The target is a DUF3151 domain-containing protein. Its binding site is a largely helical surface, with a nonpolar centre and charged side chains around the edges.

Target sequence: MTHGNLLEPDPTRLPERPDAQSALDAATDPAEVAAKYPDFSEAWAALAERALADGDDIAAYAYARTGYHRGLDQLRRAGWKGFGPVPWSHRPNQGFLRSLAALARAAQRIGETDEYERCTKFITESDPEAAKATGLA

The starting design is a minibinder of 67 residues: GLREIQTRMSLAVHRLDEEALRRLIREMAREVAAAPPEEAAEYEDFLRFWRRYGPEIVREKRARRAA

Here is the predicted structure of the unmutated complex.
């Protein structure tokens, strides 16, 4: 009613993860955080982003895919129906969105064009601001 | 489950542990074959990725760090 038509899903907002977030903020190596909090997608996103910067595109794909799958699990627990907004402005969503963007970039670099196109469409449908913030738009 | 295997595979890549990665690829293949179809489908593209790029990923990562 007040949030648009009944056919549009409500935005999905993941819960805060203060312990995992604090650990990641302090970590020299994100893998320590990923090992301790394997469902905390931001740690996997950080690994993927570092791998991309180092030219380790295949490793980046692996890390990003892990963060992506774990993020999908968390979204589903928060009520996500397989579609609908996942706002970038909601800080706890950024780990999933960064993982998805890193997956798109890694796929592009290793020539997995269909996966790149799927991931780019997915992040844009989730929130065009996320595509801009991560450099895909 | 498949999430745990995927997690362990990615950590094995980070540790440069090729032997662990080879073992985990076989374990993932078994779990995908046994999983309910909807769960298996989420992992089939990822398993194809690992079979194609598998243990070479560790050797290439090591080489890039050395360069």
């Amino acid at each position: 009613m007040t949030h648009g038509n009944l056919l549009e899903p409500d935005p999905t907002r993941l819960p805060e993860r203060p312990d995992a977030q604090s650990a990641l903020d302090a970590a020299t190596d994100p893998a320590e955080v990923a090992a301790k909090y394997p469902d905390f997608s931001e740690a996997w996103a950080a690994l993927a982003e570092r791998a991309l910067a180092d030219g380790d595109d295949i490793a980046a794909y692996a890390y990003a895919r892990t963060g992506y799958h774990r993020g999908l699990d968390q979204l589903r627990r928060a009520g996500w129906k397989g579609f609908g907004p996942v706002p970038w402005s909601h800080r706890p969503n950024q780990g999933f969105l960064r993982s998805l963007a890193a997956l798109a970039r890694a796929a592009q670099r290793i020539g997995e064009t269909d996966e790149y196109e799927r991931c780019t469409k997915f992040i844009t449908e989730s929130d065009p601001e996320a595509a801009k913030a991560t450099g895909l738009a | 489950g498949l999430r745990e295997i995927q997690t362990r595979m990615s950590l094995a890549v980070h540790r440069l542990d090729e032997e662990a990665l080879r073992r985990l690829i076989r374990e993932m293949a078994r779990e995908v074959a046994a999983a309910p179809p909807e769960e298996a489908a989420e992992y089939e593209d990822f398993l194809r990725f690992w079979r194609r790029y598998g243990p070479e990923i560790v050797r290439e990562k090591r080489a890039r760090r050395a360069a």

Two binder helices meet this site. Helix 1 runs from target H69, R70 and D73 across W44 and Y63 to D29. Helix 3 covers target I58, Y61, A62 and R65, and reaches the target's acidic loop residues D56 and E112.

All structures here, and all gains, losses and neutral effects, are computed rather than measured. Each mutant is compared with the parent sequence, meaning the best design up to that point.

With F49->I, predicted binding to the target gets better. The phenylalanine on helix 3 touches target I58, Y61, A62 and I110, whereas isoleucine keeps I58 and Y61 and reaches E112. Binder H14 and E42 also gain backbone hydrogen bonds, so the smaller side chain may let both helices settle. This mutant becomes the parent sequence.

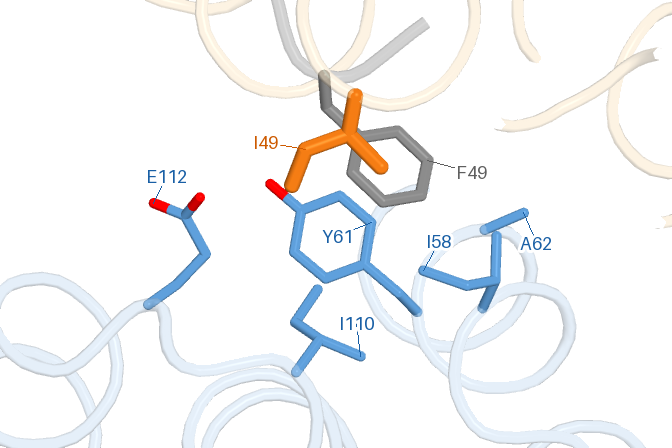
F49->I, with the old side chain gray, the new one orange, and target I58, Y61, A62, I110 and E112 blue. Throughout, dashed lines are the polar contacts of just the one model drawn; some don't hold up in repeat predictions, and the text doesn't count them.

The binder bearing I57->S is predicted to engage the target about as tightly as the parent sequence does. Serine still touches target I58, which suggests that this contact needs little nonpolar bulk. The replacement is not kept here.

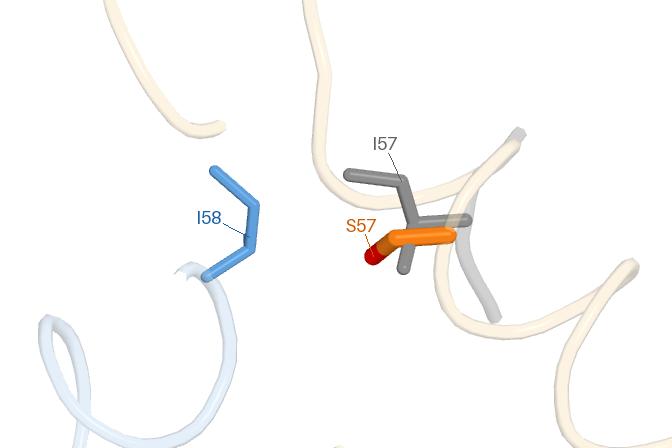
I57->S beside target I58.

Carrying H14->F/F46->I, the binder is expected to attach far less firmly. F14 gives up histidine's hydrogen bond to target D29 and adds contact with L47. I46 keeps target R65 but loses Y61 and A62, which the broader ring covers. Either loss could matter, and this mutant cannot separate them.

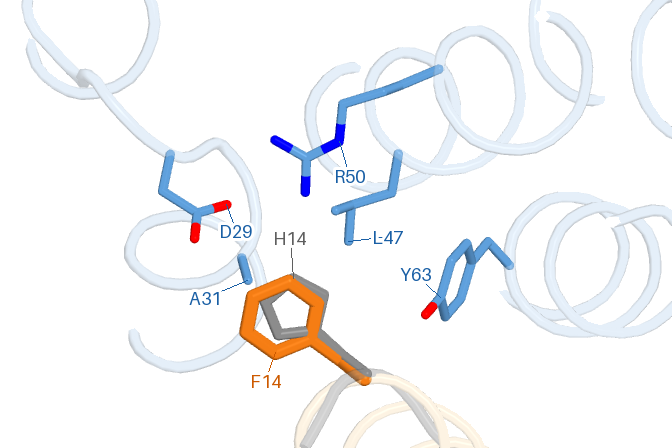
H14->F among target D29, A31, L47 and Y63.

With Q6->L, the modelled binder holds the target less firmly. Leucine on helix 1 still lies against target T66 and H69 and adds R65, but it cannot make glutamine's hydrogen bond to H69. Extra contact seems a poor exchange for that bond in this polar patch.

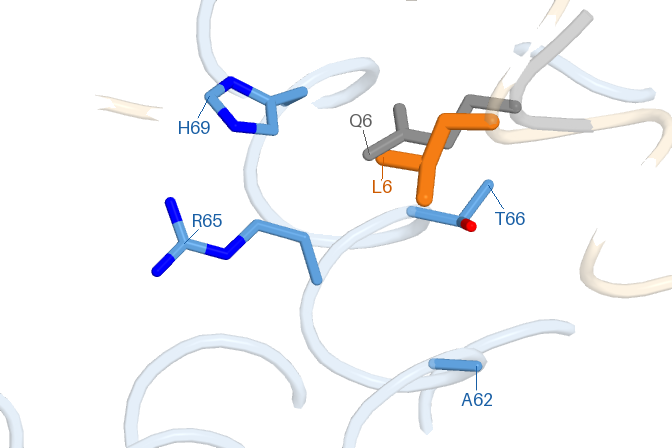
Q6->L near target R65, T66 and H69.

When it comes to E42->D, predicted binding gets far worse. The shorter acid keeps the backbone hydrogen bond with target R65 and adds one with H69. Elsewhere, binder R3 loses contact with target H69, and binder S10 and H14 lose interactions with target Y63. Helix 1 may shift, though the contacts hardly explain so large a drop.

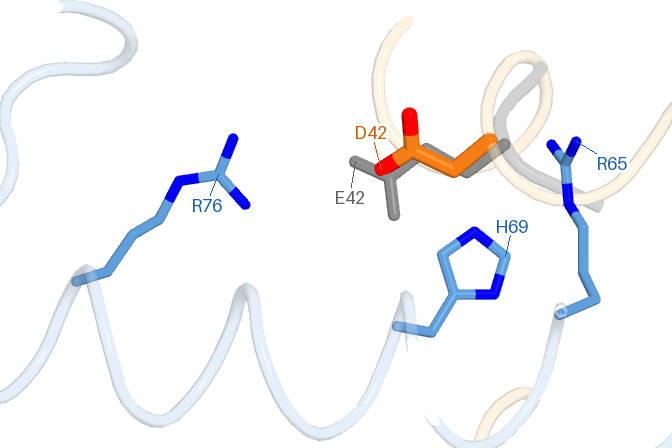
E42->D with target R65, H69 and R76.

The binder bearing D45->F is computed to engage the target far less tightly. Phenylalanine removes a like-charge pairing with target E115 and lies against Y61, I110 and E112. However, binder I49 loses target Y61 and E112, and binder R48 loses its salt bridge to that same glutamate. The ring appears to crowd out its own neighbours.

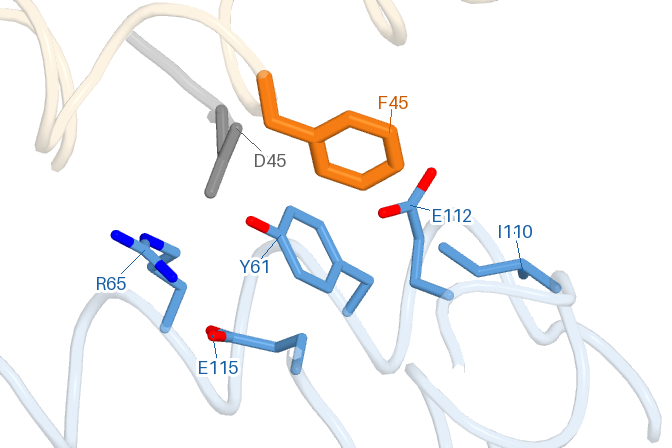
D45->F among target Y61, I110, E112 and E115.

Carrying F46->D/R48->K, the binder is expected to attach less firmly. D46 forms a salt bridge with target R65 and a hydrogen bond with H69, but gives up the ring's contacts with Y61 and A62. K48 loses the bridge to target E112, which binder R52 takes over. The new polar contacts apparently fail to cover the combined losses.

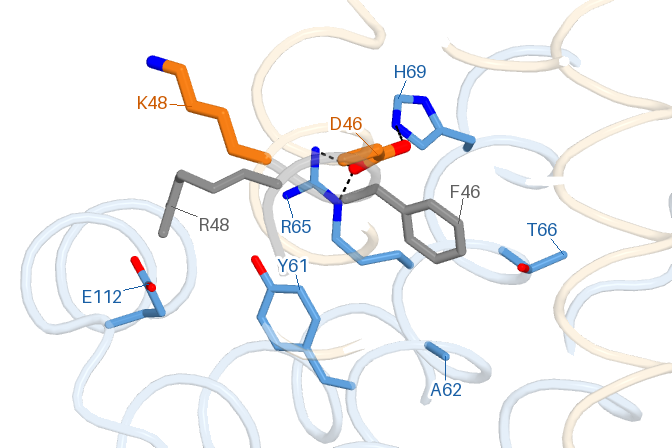
F46->D/R48->K with target Y61, A62, R65, H69 and E112.

With I49->V, the predicted hold on the target is weaker. Valine, one carbon smaller, keeps target Y61 and E112 and exchanges I58 for I110, while binder S10 and H14 lose interactions with target Y63. Since phenylalanine also ranks below isoleucine, an intermediate size seems to fit best.

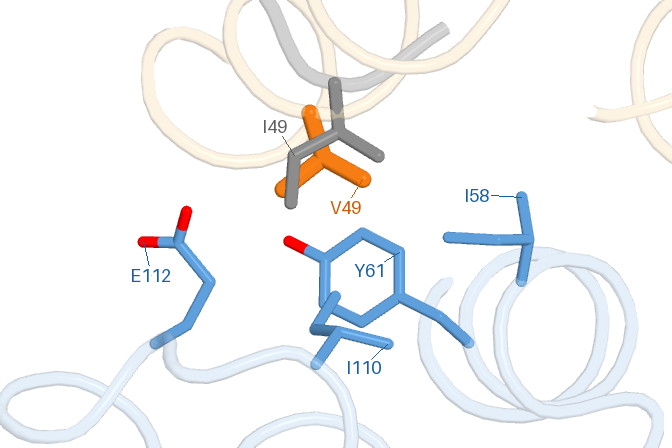
I49->V among target I58, Y61, I110 and E112.

For V13->F/I49->N, computed binding gets far worse. F13 meets the same target residues as valine, A59 and Y63, while N49 trades isoleucine's nonpolar contacts for a hydrogen bond to target E112. Binder S10 also loses its bond to the backbone of target A62. Crowding at 13, polarity at 49, or both could be responsible.

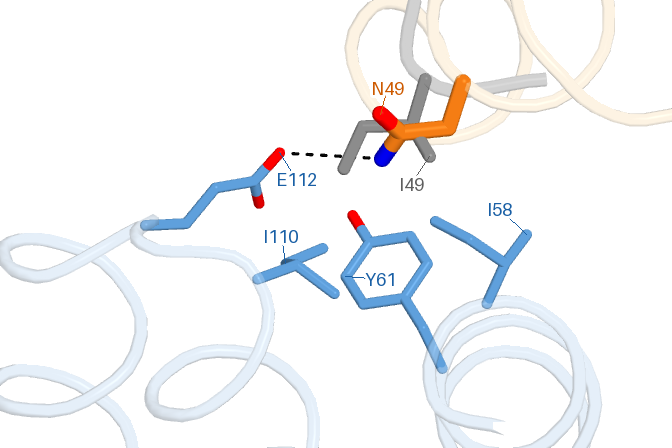
I49->N among target I58, Y61, I110 and E112.

The binder bearing I57->S/K61->M is predicted to engage the target more tightly than the parent sequence does. S57 stays against target I58. Methionine gives up lysine's salt bridge to target D56 but still touches that residue and reaches A59, while binder R64 supplies a bridge to D56 instead. Because I57->S alone is neutral, the gain probably comes from M61, by itself or together with the serine. Both replacements enter the parent sequence.

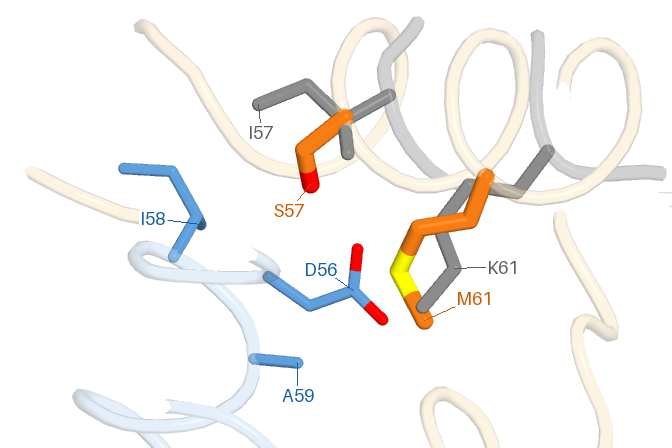
I57->S/K61->M beside target D56, I58 and A59.

Carrying S10->A, the binder is expected to attach with about equal firmness. Alanine loses the hydrogen bonds to target T66 and the A62 backbone, yet remains against W44 and Y63. A small side chain may matter more here than a hydroxyl group. The parent sequence keeps serine.

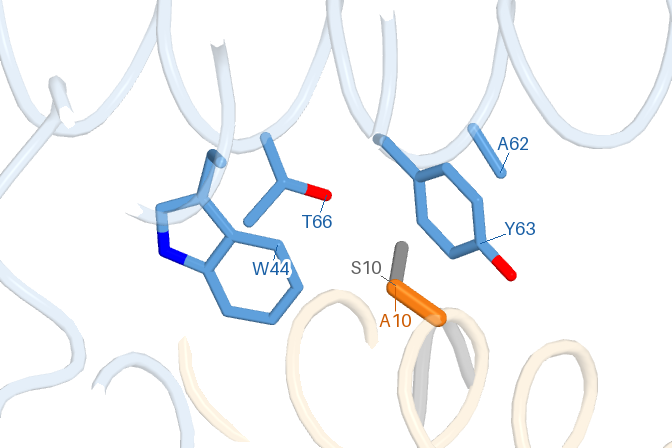
S10->A among target W44, A62, Y63 and T66.

With W50->F, the modelled binder holds the target more firmly. The smaller ring keeps target I58 and A62 and releases A59, and binder S10 now nestles against target A62 as well. Less bulk plausibly lets the helices sit more closely over this nonpolar patch. F50 joins the parent sequence.

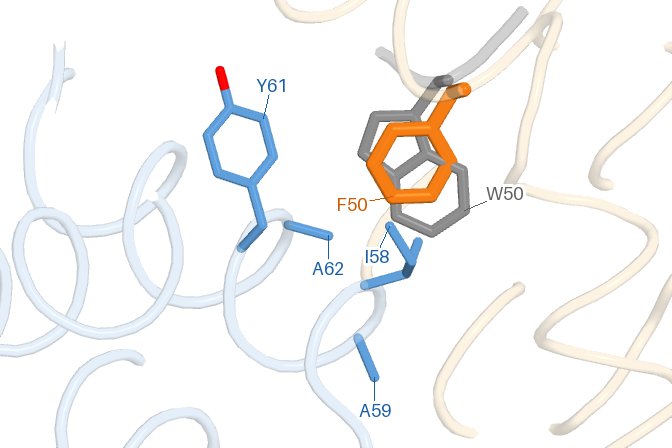
W50->F over target I58, A59, Y61 and A62.

Now, when it comes to H14->V/F50->M, predicted binding stays about where it is. V14 loses the hydrogen bond to target D29 but retains A31 and Y63, and M50 covers target I58 and A62 as the ring does. Preserving these nonpolar contacts may be enough. Neither replacement is kept.

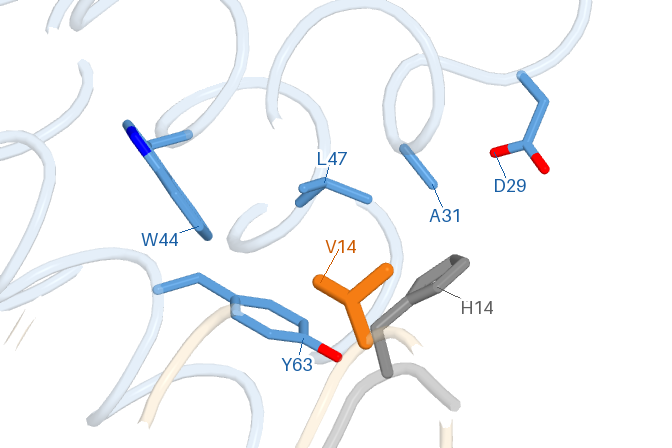
H14->V near target D29, A31 and Y63.

The binder bearing Y53->L/M61->R is computed to engage the target about as tightly as the parent sequence, which stays unchanged. Leucine maintains tyrosine's contact with target I58, while arginine loses target A59 and forms a salt bridge with D56. These effects may offset each other, so methionine need not be the only good option at 61.

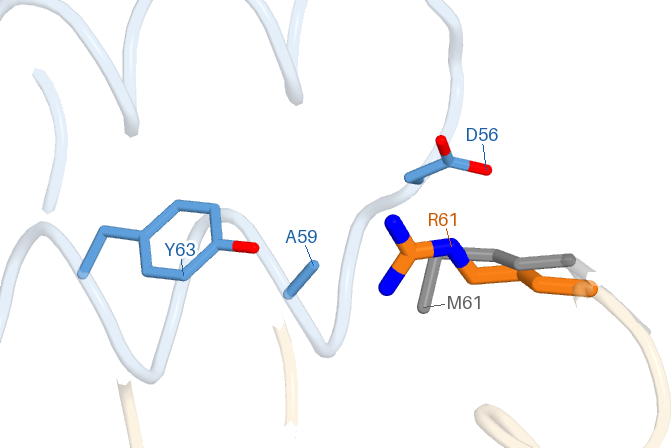
M61->R near target D56, A59 and Y63.

Carrying R3->Y, the binder is expected to attach with much the same firmness. Tyrosine stays against target R70 but loses arginine's contact with H69 and its salt bridge to D73. It also removes a positive charge near target R76, which may compensate. The parent sequence retains R3.

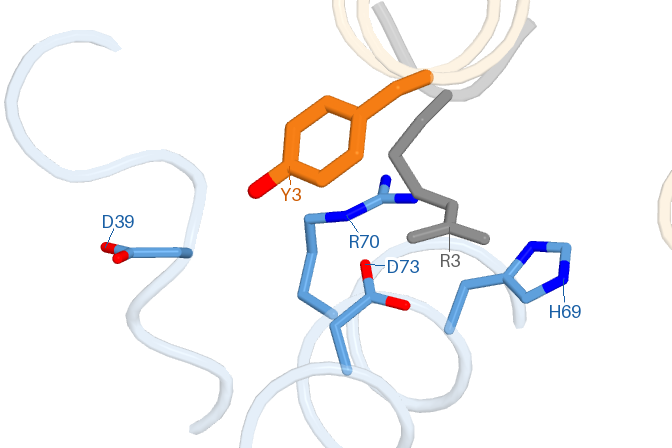
R3->Y near target H69, R70 and D73.

With R3->Q, the modelled binder holds the target about as firmly. Glutamine hydrogen-bonds to target R70 in place of the salt bridge to D73, further suggesting that this bridge is dispensable. It is not carried forward.

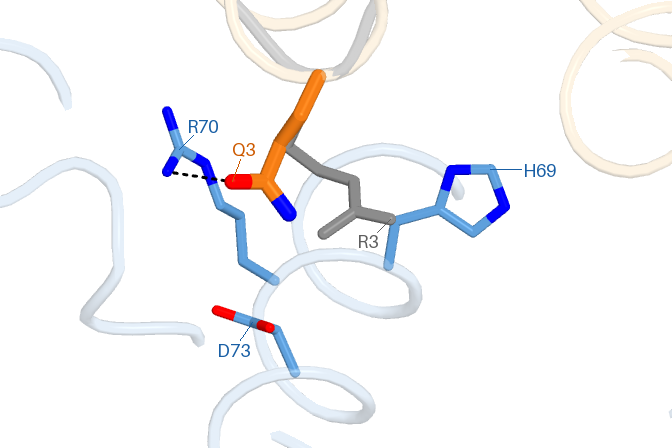
R3->Q with target H69, R70 and D73.

For T7->W, predicted binding is essentially unchanged. Tryptophan keeps target W44 and reaches P38, but loses threonine's hydrogen bond to R70. Binder Q6 and Y43 bond to that arginine instead, perhaps balancing the exchange. T7 remains.

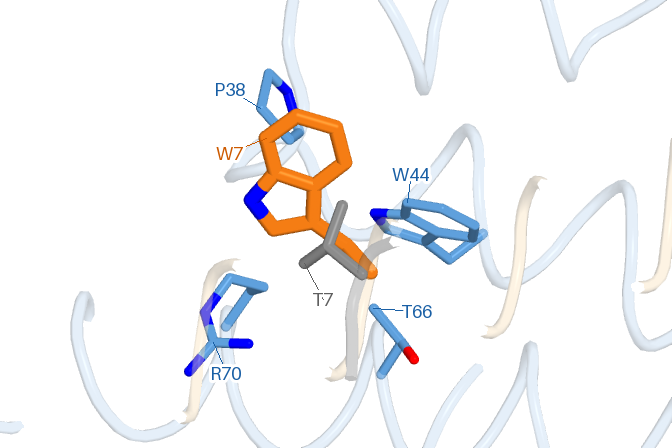
T7->W among target P38, W44 and R70.

The binder bearing H14->Y is predicted to engage the target about as tightly as the parent sequence. Tyrosine preserves the hydrogen bond to target D29 and the contacts with A31 and Y63, and adds L47. There seems to be room for a larger ring but no reward for it, and H14 stays.

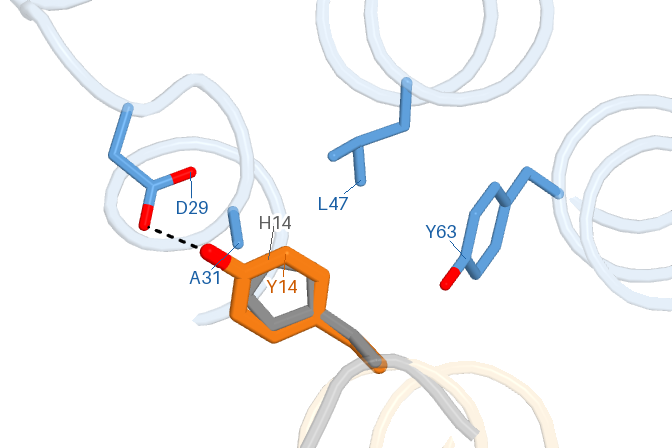
H14->Y among target D29, A31, L47 and Y63.

Carrying R3->E, the binder is expected to attach with about equal firmness. Reversing the charge moves the salt bridge from target D73 to R70, and the like-charge pairing from target R76 to D73. This mixed patch appears to offer either charge both a partner and a penalty, and the parent sequence stands.

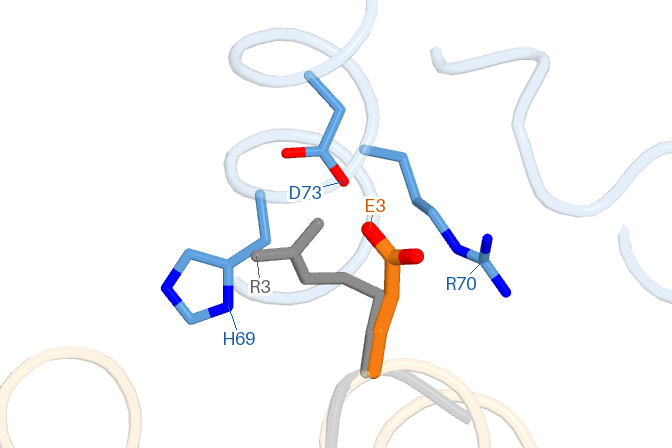
R3->E beside target H69, R70 and D73.

The best design overall carries F49->I/W50->F/I57->S/K61->M. It is predicted to bind far better than the start, and its interface is modelled with confidence.

Final sequence: GLREIQTRMSLAVHRLDEEALRRLIREMAREVAAAPPEEAAEYEDFLRIFRRYGPESVREMRARRAA

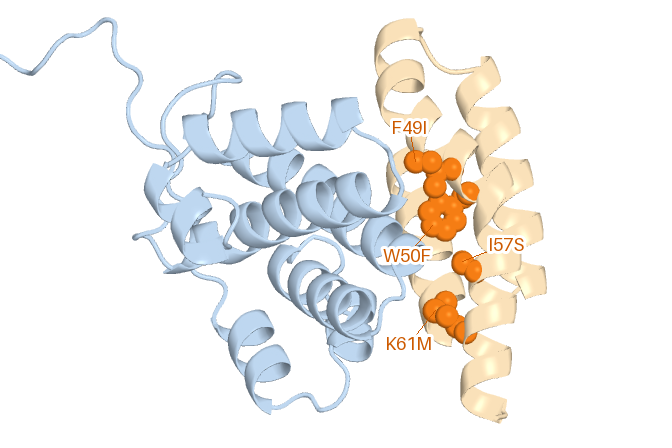
The final complex, with the target pale blue, the binder pale orange, and side chains that differ from the start as orange spheres.

For this target, the predictions favor closely fitted nonpolar side chains on helix 3, covering target I58, Y61 and A62. Binder position 49 does best with isoleucine, and 50 prefers phenylalanine to tryptophan. F46 is worth keeping, although its replacements both come paired with another change. At binder 61, methionine improves on lysine alongside S57, with R64 pairing with target D56, and arginine may also serve.

On helix 1, the predictions favor a hydrogen-bonding glutamine at 6 and accept either serine or alanine at 10, while 3, 7 and 14 tolerate quite different side chains. They argue against shortening E42, putting a bulky ring at 45, or combining a large residue at 13 with a polar one at 49. A new contact appears worth having only if the neighbouring contacts survive it.